Side-chain substitutions in a nanobody against a Desulforamulus rubrerythrin-domain protein

A helical surface that mixes nonpolar side chains with lysines and arginines poses a chemical problem: a binder must cover the hydrophobic patch without burying the nearby charges unpaired. The target here, a rubrerythrin diiron-binding domain-containing protein from Desulforamulus, presents such a surface to a nanobody (VHH). All complexes are computed models, and all outcomes are predictions rather than measurements.

Target sequence: MPKITQCKRDEYKGGGEFIVAKLTQKEIQNNLLKQAYDGEVLRQAKYSYLMDIIKDKRLKKLFKVFAMTARGHIAELKQEMQNLDIK

Starting nanobody: QVQLQESGGGLVQAGGSLRLSCAASGNIAGADLTGWYRQAPGKERELVAGINKYGITDYADSVKGRFTISRDNAKNTVYLQMNSLKPEDTAVYYCAVLNPDWSSSDGLYEYWGQGTQVTVSS

Co-folded model of the target and the binder:
Amino acid sequence: MPKITQCKRDEYKGGGEFIVAKLTQKEIQNNLLKQAYDGEVLRQAKYSYLMDIIKDKRLKKLFKVFAMTARGHIAELKQEMQNLDIK
Amino acid sequence: QVQLQESGGGLVQAGGSLRLSCAASGNIAGADLTGWYRQAPGKERELVAGINKYGITDYADSVKGRFTISRDNAKNTVYLQMNSLKPEDTAVYYCAVLNPDWSSSDGLYEYWGQGTQVTVSS
Repeated sequence: MPKITQCKRDEYKGGGEFIVAKLTQKEIQNNLLKQAYDGEVLRQAKYSYLMDIIKDKRLKKLFKVFAMTARGHIAELKQEMQNLDIK
Repeated sequence: QVQLQESGGGLVQAGGSLRLSCAASGNIAGADLTGWYRQAPGKERELVAGINKYGITDYADSVKGRFTISRDNAKNTVYLQMNSLKPEDTAVYYCAVLNPDWSSSDGLYEYWGQGTQVTVSS
């Protein structure tokens, strides 16, 4: 272990809280859940658009399934965000 | 492998109601889409109503407010309650279960019933 790296971290920890870039687990969960939610909203919109314009009947069915799955993920993520009081 | 059997079709006067049932030989609660398609003479088969494993439902615009899909997971059965029926609802109604599956050559397993005729007289 490099002693220089260890000394700097030990010295700073003895002086107080780090001001920069430490995220709590709650902040990490908030950010990841919001990103997942936004991603599913985009996926739902994409599959609905593709389903409307594609003529292949099998692919229309597949994209319908994917769009409804994304709606299910959105509902579950909304519930978890509400359970964790995320806005 | 799932086998689907529709029932409840028939002849009904406009304004009347019918309830279609689809009994599955296996568990359909986890299916990615379970629902009803219909095909009128000279027309393409269209999705009427669907429900997925999350309980999300979707309806064709022409039936919204009149038709309700529901599922009884204990009986492996899906229902279509059809109210305020119109002559344009006349079609063969097919129960379907659709599951994306990577091992399928088409990427989608489709299971279909044989269909039940619904005829709405004016």

Numbering is sequential along each chain and follows no antibody scheme. Substituted residues always belong to the binder, and each design is built on, and compared with, the running best.

1. Glu110 to Ala, in CDR3, removes a side chain that lies against target Lys61 and forms a salt bridge with it. The design scores far below the starting nanobody, and no reliable pose emerges. Alanine cannot pair with lysine, which suggests that this charge pair is an important anchor.

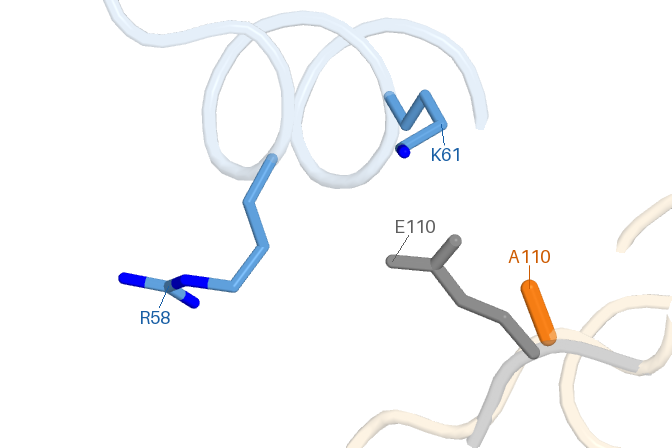
Glu110 to Ala overlaid on the earlier pose, with the old side chain gray, the new one orange and target Arg58 and Lys61 blue. Dashes in these pictures mark polar contacts in a single prediction; a bond that most other predictions lack is treated as absent in the text.

2. Asp58 to Lys reverses a CDR2 charge that pairs with target Lys64 and rests against Met68. Predicted binding weakens sharply, and the binder's placement becomes uncertain. Repulsion from target Lys64 and nearby Arg71 is a likely cause.

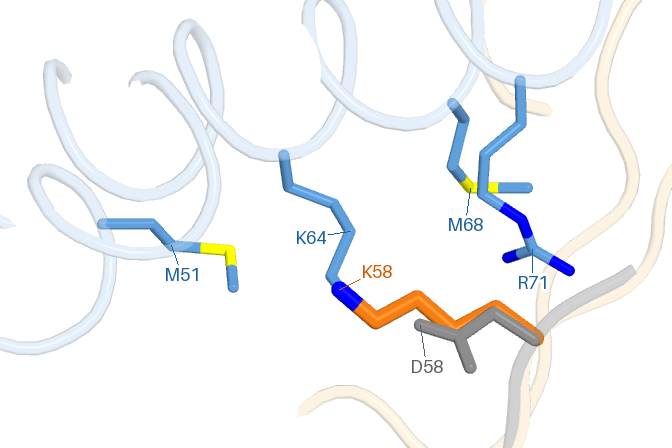
Asp58 to Lys overlaid on the earlier pose, near target Lys64, Met68 and Arg71.

3. Leu33 to Val shortens a CDR1 contact with target Val65 and Met68, while Tyr54 to His replaces a CDR2 ring that covers target Thr69, Gly72, His73 and Glu76 and hydrogen-bonds to His73. The design greatly underperforms in silico. Both substitutions may reduce nonpolar coverage, but there is no dependable pose to confirm this.

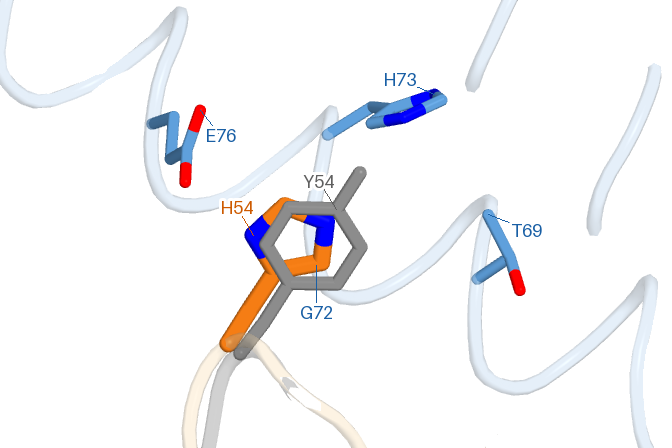
Tyr54 to His beside target Thr69, Gly72, His73 and Glu76.

4. Gly50 to Leu, Tyr54 to Ser and Asp58 to Tyr together alter CDR2. The glycine grazes target Met68, the tyrosine covers the Gly72 patch, and the aspartate pairs with Lys64. The modelled interface deteriorates severely, leaving no settled pose. Losing both the ring and the acid is a plausible explanation.

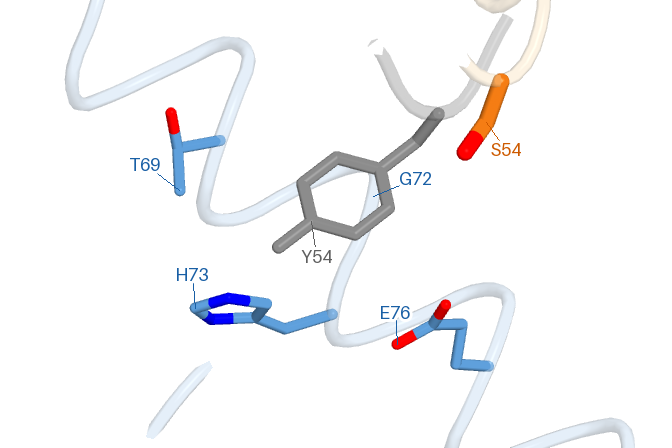
Tyr54 to Ser overlaid on the earlier pose, near target Thr69, Gly72, His73 and Glu76.

5. Tyr54 to His now comes alone, changing the ring beside target Gly72 and His73. The design is predicted to bind more weakly, and its pose is uncertain. A smaller, more polar ring probably covers this patch less well. The steeper fall in design 3 suggests an additional cost from Leu33 to Val.

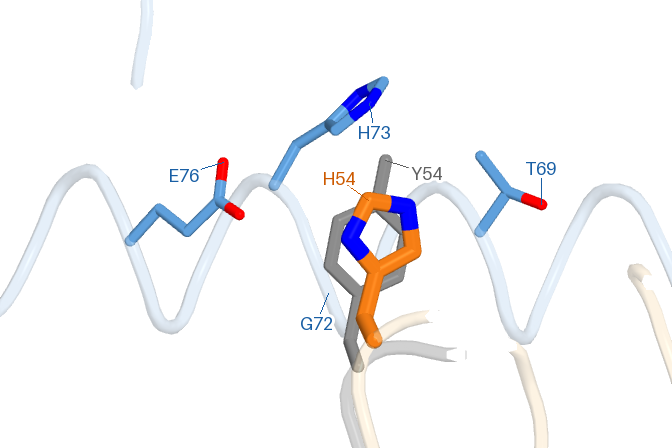
Tyr54 to His with target Thr69, Gly72, His73 and Glu76.

6. Asp32 to Pro, Tyr54 to Phe and Pro100 to Ala span all three loops. Asp32 touches target Val65, Tyr54 the Gly72 patch, and Pro100 Leu62, Val65 and Phe66. This combination scores below the running best and cannot be placed reliably. Proline might distort CDR1 and alanine might lose packing, but the effects cannot be separated.

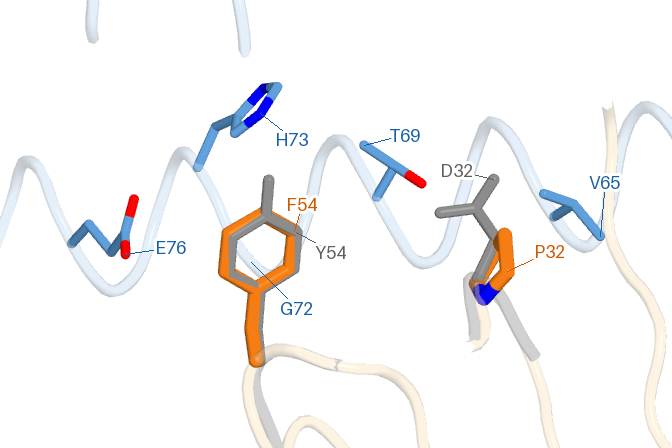
Tyr54 to Phe and Asp32 to Pro with target Val65, Thr69, Gly72, His73 and Glu76.

7. Tyr54 to Ser removes the ring over target Gly72, and Leu98 to Met changes a CDR3 contact with target Lys61 and Val65. The pair is predicted to weaken binding greatly. No trustworthy pose results, although serine is probably too small to stand in for the ring.

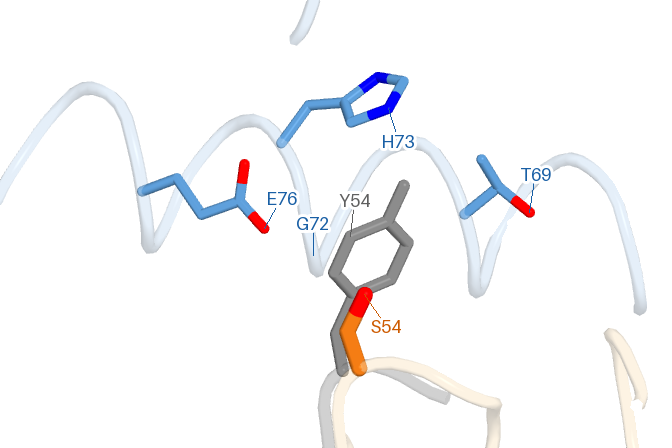
Tyr54 to Ser facing target Thr69, Gly72, His73 and Glu76.

8. Tyr109 to Thr changes a CDR3 residue that makes no consistent contact with the target. The design outperforms the starting nanobody in silico and becomes the running best, so Thr109 is carried forward. Threonine makes no lasting contact either, and the contacts therefore do not explain the gain.

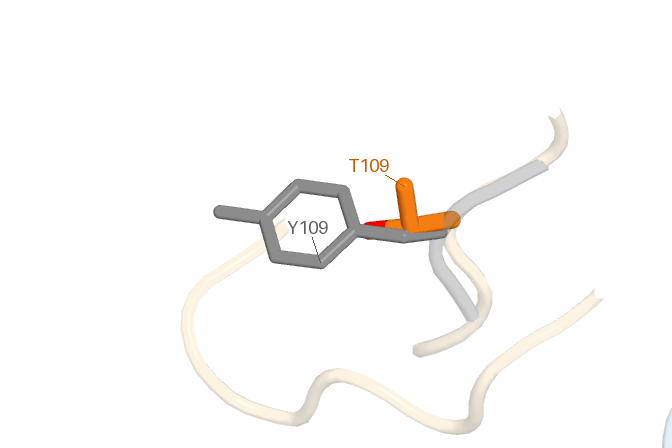
Tyr109 to Thr, with no target residue near enough to be drawn.

9. Tyr54 to His, at the target's Gly72 patch, accompanies Pro100 to Trp, where proline meets target Leu62, Val65 and Phe66. The result scores far below the running best, without a dependable pose. Histidine is already unfavorable alone, and the bulky indole may add crowding.

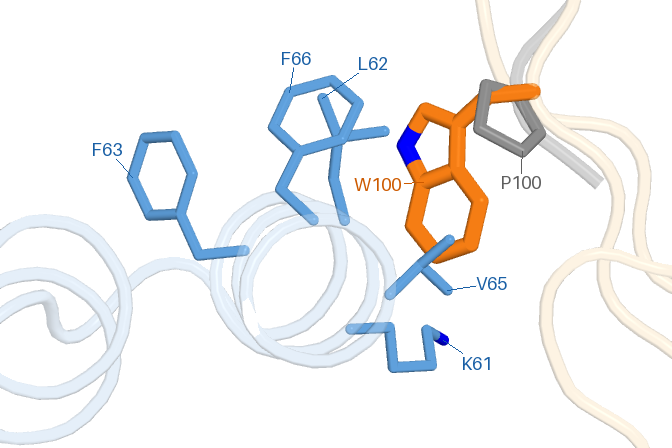
Pro100 to Trp overlaid on the earlier pose, near target Leu62, Val65 and Phe66.

10. Asp106 to Glu lengthens a CDR3 residue that touches target Arg58 and shares a backbone hydrogen bond with it. Predicted binding is essentially unchanged, and the substitution is not kept. Glutamate preserves both interactions, as might be expected of a conservative exchange.

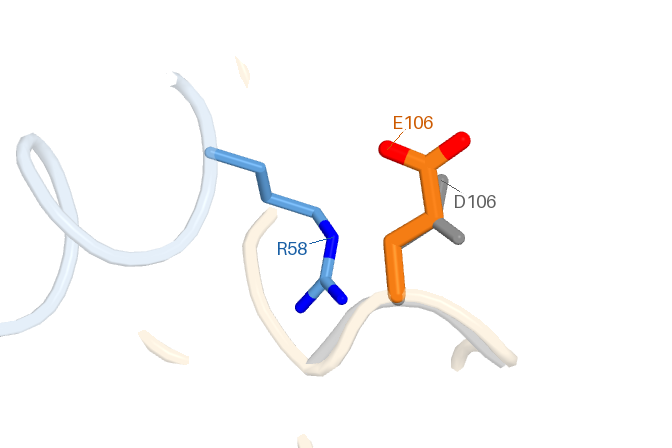
Asp106 to Glu beside target Arg58.

11. Thr57 to Val changes a CDR2 residue that makes a backbone hydrogen bond to target Arg71. The design scores level with the running best, which stays in place. The bond persists, so the threonine hydroxyl appears dispensable.

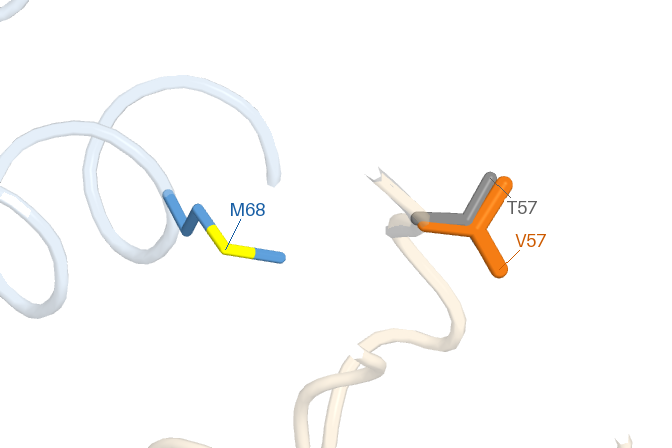
Thr57 to Val near target Met68.

12. Pro100 to Leu replaces the ring that meets target Leu62, Val65 and Phe66. The modelled interface neither improves nor deteriorates, and proline stays. Leucine still reaches Val65 and Phe66, but not Leu62. Binder Asp106 gains a salt bridge with target Arg58 while binder Leu33 loses target Val65, shifts that may cancel.

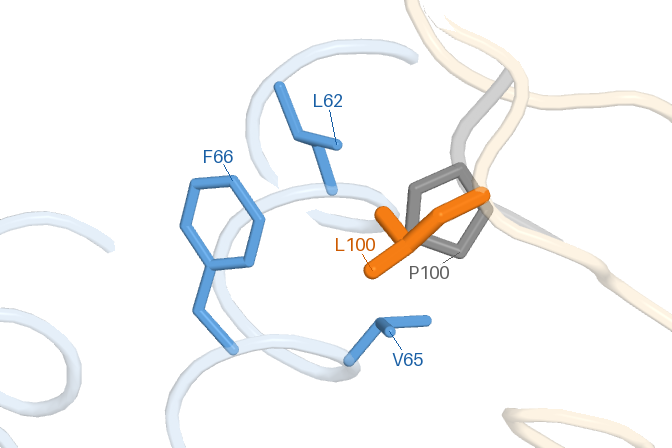
Pro100 to Leu with target Leu62, Val65 and Phe66.

13. Gly50 to Lys, Tyr54 to Gln and Ile56 to Glu affect residues that respectively graze target Met68, cover the Gly72 patch and lie against Arg71 and Gly72. The design is predicted to bind far more weakly, and its placement is unresolved. These flexible polar side chains probably substitute poorly for nonpolar packing, even with a target arginine near the new acid.

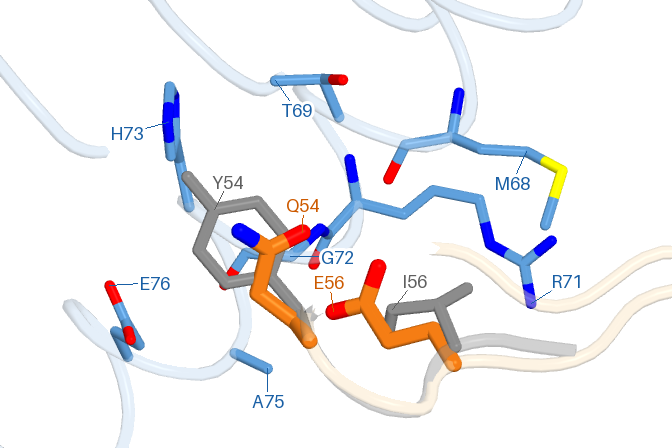
Tyr54 to Gln and Ile56 to Glu overlaid on the earlier pose, near target Arg71, Gly72 and His73.

14. Gly50 to Leu adds a side chain where the binder only brushes target Met68. The design performs about equally in silico and is not retained. Leucine contacts target Lys64 and Met68, and binder Leu33 also reaches Lys64. However, binder Leu47 loses that lysine, and binder Asp58 loses a salt bridge to target Arg71 present in the running best, so new packing seems to displace existing interactions.

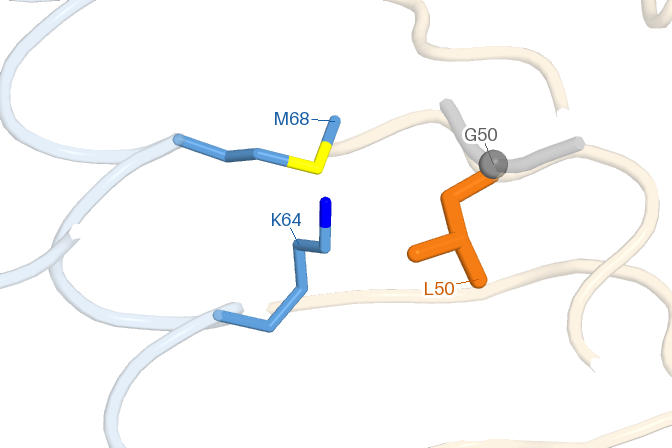
Gly50 to Leu beside target Lys64 and Met68.

15. Asn52 to Ser, Asp106 to Asn and Leu108 to Phe come together. Asn52 touches target Met68 and hydrogen-bonds to its backbone, Asp106 engages Arg58, and Leu108 skims Arg58, Lys61 and Leu62. The modelled interface deteriorates greatly. The binder adopts a different pose, with Ser52 against target Asp38, Phe108 against Gln44 and Ala45, and Asn106 grazing Gln44 and Ser48. The original arrangement is presumably destabilized, although no single cause is isolated.

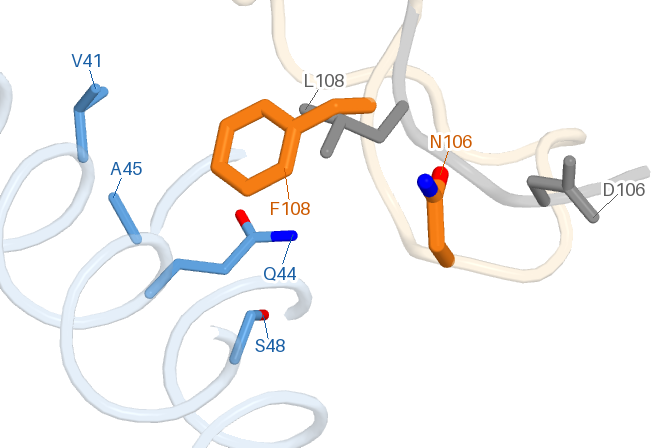
Leu108 to Phe and Asp106 to Asn near target Gln44, Ala45 and Ser48, with the old binder overlaid on the new pose.

16. Tyr54 to Phe removes the hydroxyl from the ring that hydrogen-bonds to target His73, and Pro100 to Val alters the contact with target Leu62, Val65 and Phe66. The pair is predicted to strengthen binding, and both enter the running best. Phenylalanine covers the same patch without the hydrogen bond, suggesting that the ring matters more than the hydroxyl. Valine meets its neighbors only lightly, and binder Glu110 loses packing against target Lys61, so the contacts leave the gain unexplained.

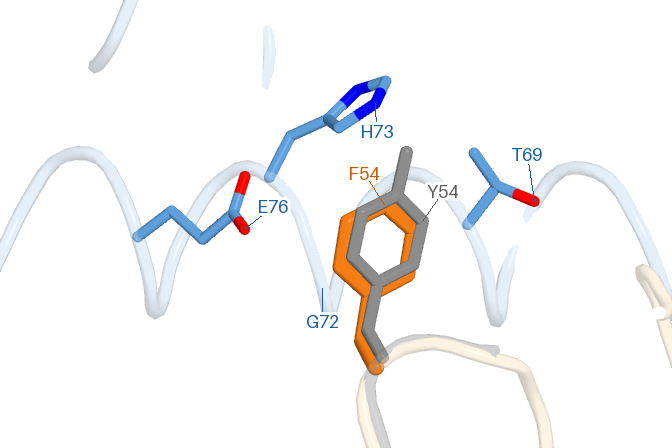
Tyr54 to Phe with target Thr69, Gly72, His73 and Glu76.

17. Thr57 to Ile, Asp106 to Glu and Gly107 to Glu are combined. Thr57 makes the backbone bond to target Arg71, Asp106 now both touches and forms a salt bridge with Arg58, and Gly107 brushes Leu62. The design scores above the running best, and all three are carried forward. Ile57 keeps the bond, Glu106 moves to target Phe66, and Glu107 grazes Arg58. Binder Leu98, Val100 and Trp102 gain packing against target Val65, while binder Asn52 loses packing against Met68. A closer fit of CDR3 may account for the shared gain.

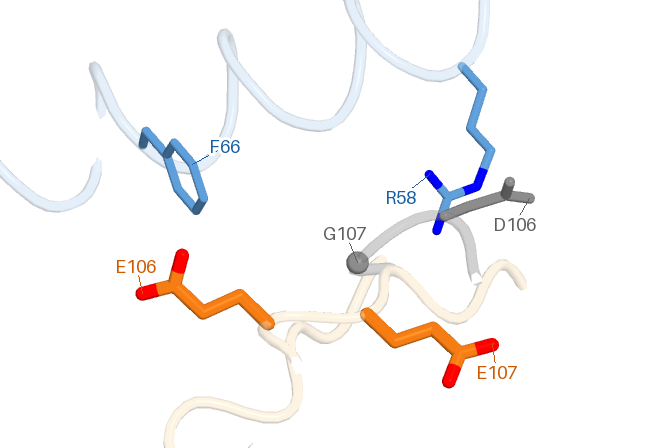
Asp106 to Glu and Gly107 to Glu near target Arg58 and Phe66, with the old binder overlaid on the new pose.

18. Ile51 to Pro, Phe54 to Leu and Ile57 to Pro change CDR2 residues that respectively skim target Met68, cover the Gly72 patch and hydrogen-bond to Arg71. The design underperforms by a wide margin in silico and lacks a reliable pose. Prolines restrict the backbone and remove amide hydrogens, which may deform the loop, and leucine offers no flat aromatic face.

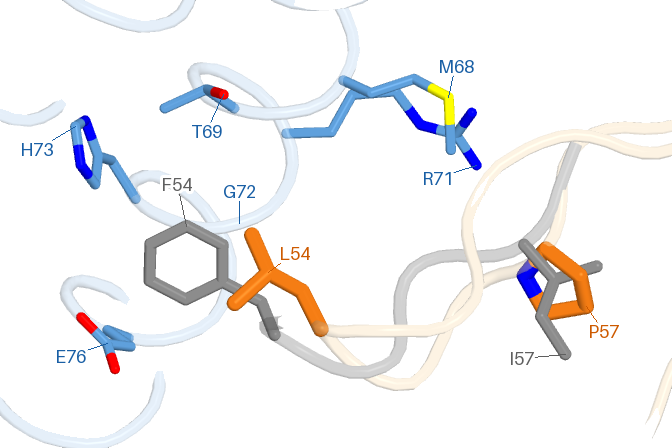
Phe54 to Leu and Ile57 to Pro overlaid on the earlier pose, near target Met68, Arg71, Gly72 and His73.

19. Ile56 to Val trims a side chain lying against target Arg71 and Gly72. Predicted binding stays about the same, and isoleucine is retained. Valine keeps Arg71 but loses Gly72, a contact that apparently contributes little.

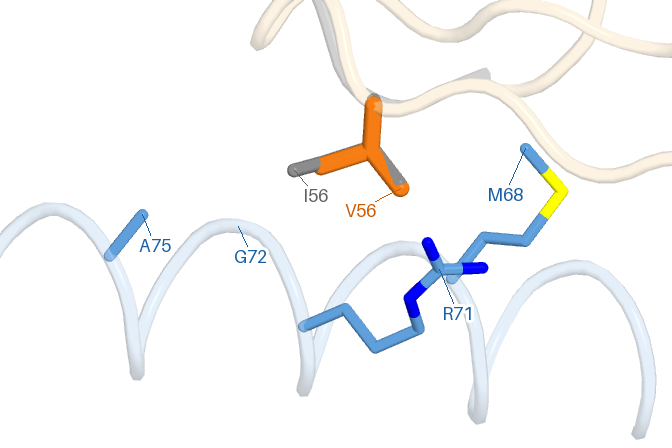
Ile56 to Val with target Met68, Arg71, Gly72 and Ala75.

Design 17 is the overall best and is predicted to bind far more tightly than the starting nanobody, with a confidently modelled interface. It carries Tyr54 to Phe, Thr57 to Ile, Pro100 to Val, Asp106 to Glu, Gly107 to Glu and Tyr109 to Thr.

Final nanobody: QVQLQESGGGLVQAGGSLRLSCAASGNIAGADLTGWYRQAPGKERELVAGINKFGIIDYADSVKGRFTISRDNAKNTVYLQMNSLKPEDTAVYYCAVLNVDWSSSEELTEYWGQGTQVTVSS

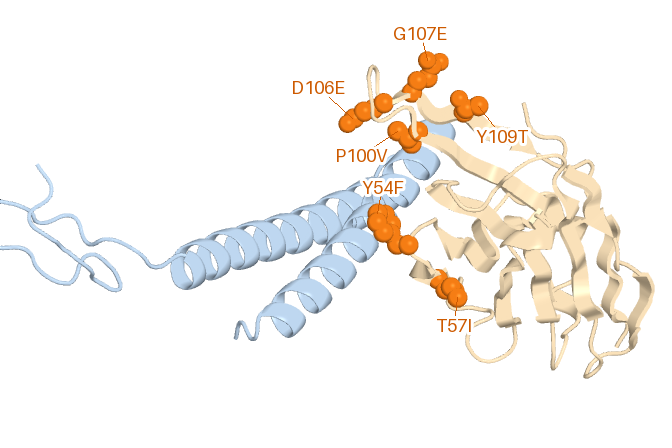
The final complex, with the target pale blue, the binder pale orange and side chains that differ from the start shown as orange spheres.

Against this target, the predictions favor nonpolar packing flanked by acids. Binder Glu110 pairs with target Lys61, and binder Asp58 with target Lys64 and Arg71. Binder Leu98, Val100 and Trp102 cover the surface around target Val65 and Phe66, while binder Leu33 meets Met68 and Asn52 hydrogen-bonds to that residue's backbone. At binder position 54, a Phe or Tyr ring is favored, probably because target Gly72 leaves room for a flat group against the helix. Position 56 accepts Ile or Val, position 57 the beta-branched Thr, Val or Ile, and position 100 Pro, Leu or Val. Threonine is favored over tyrosine at 109 despite making no steady contact.

The predictions disfavor removing the acid at 110, reversing the charge at 58 and placing histidine at 54. On the weaker evidence of combined substitutions, they also argue against nonaromatic residues at 54, tryptophan at 100 and prolines in CDR2.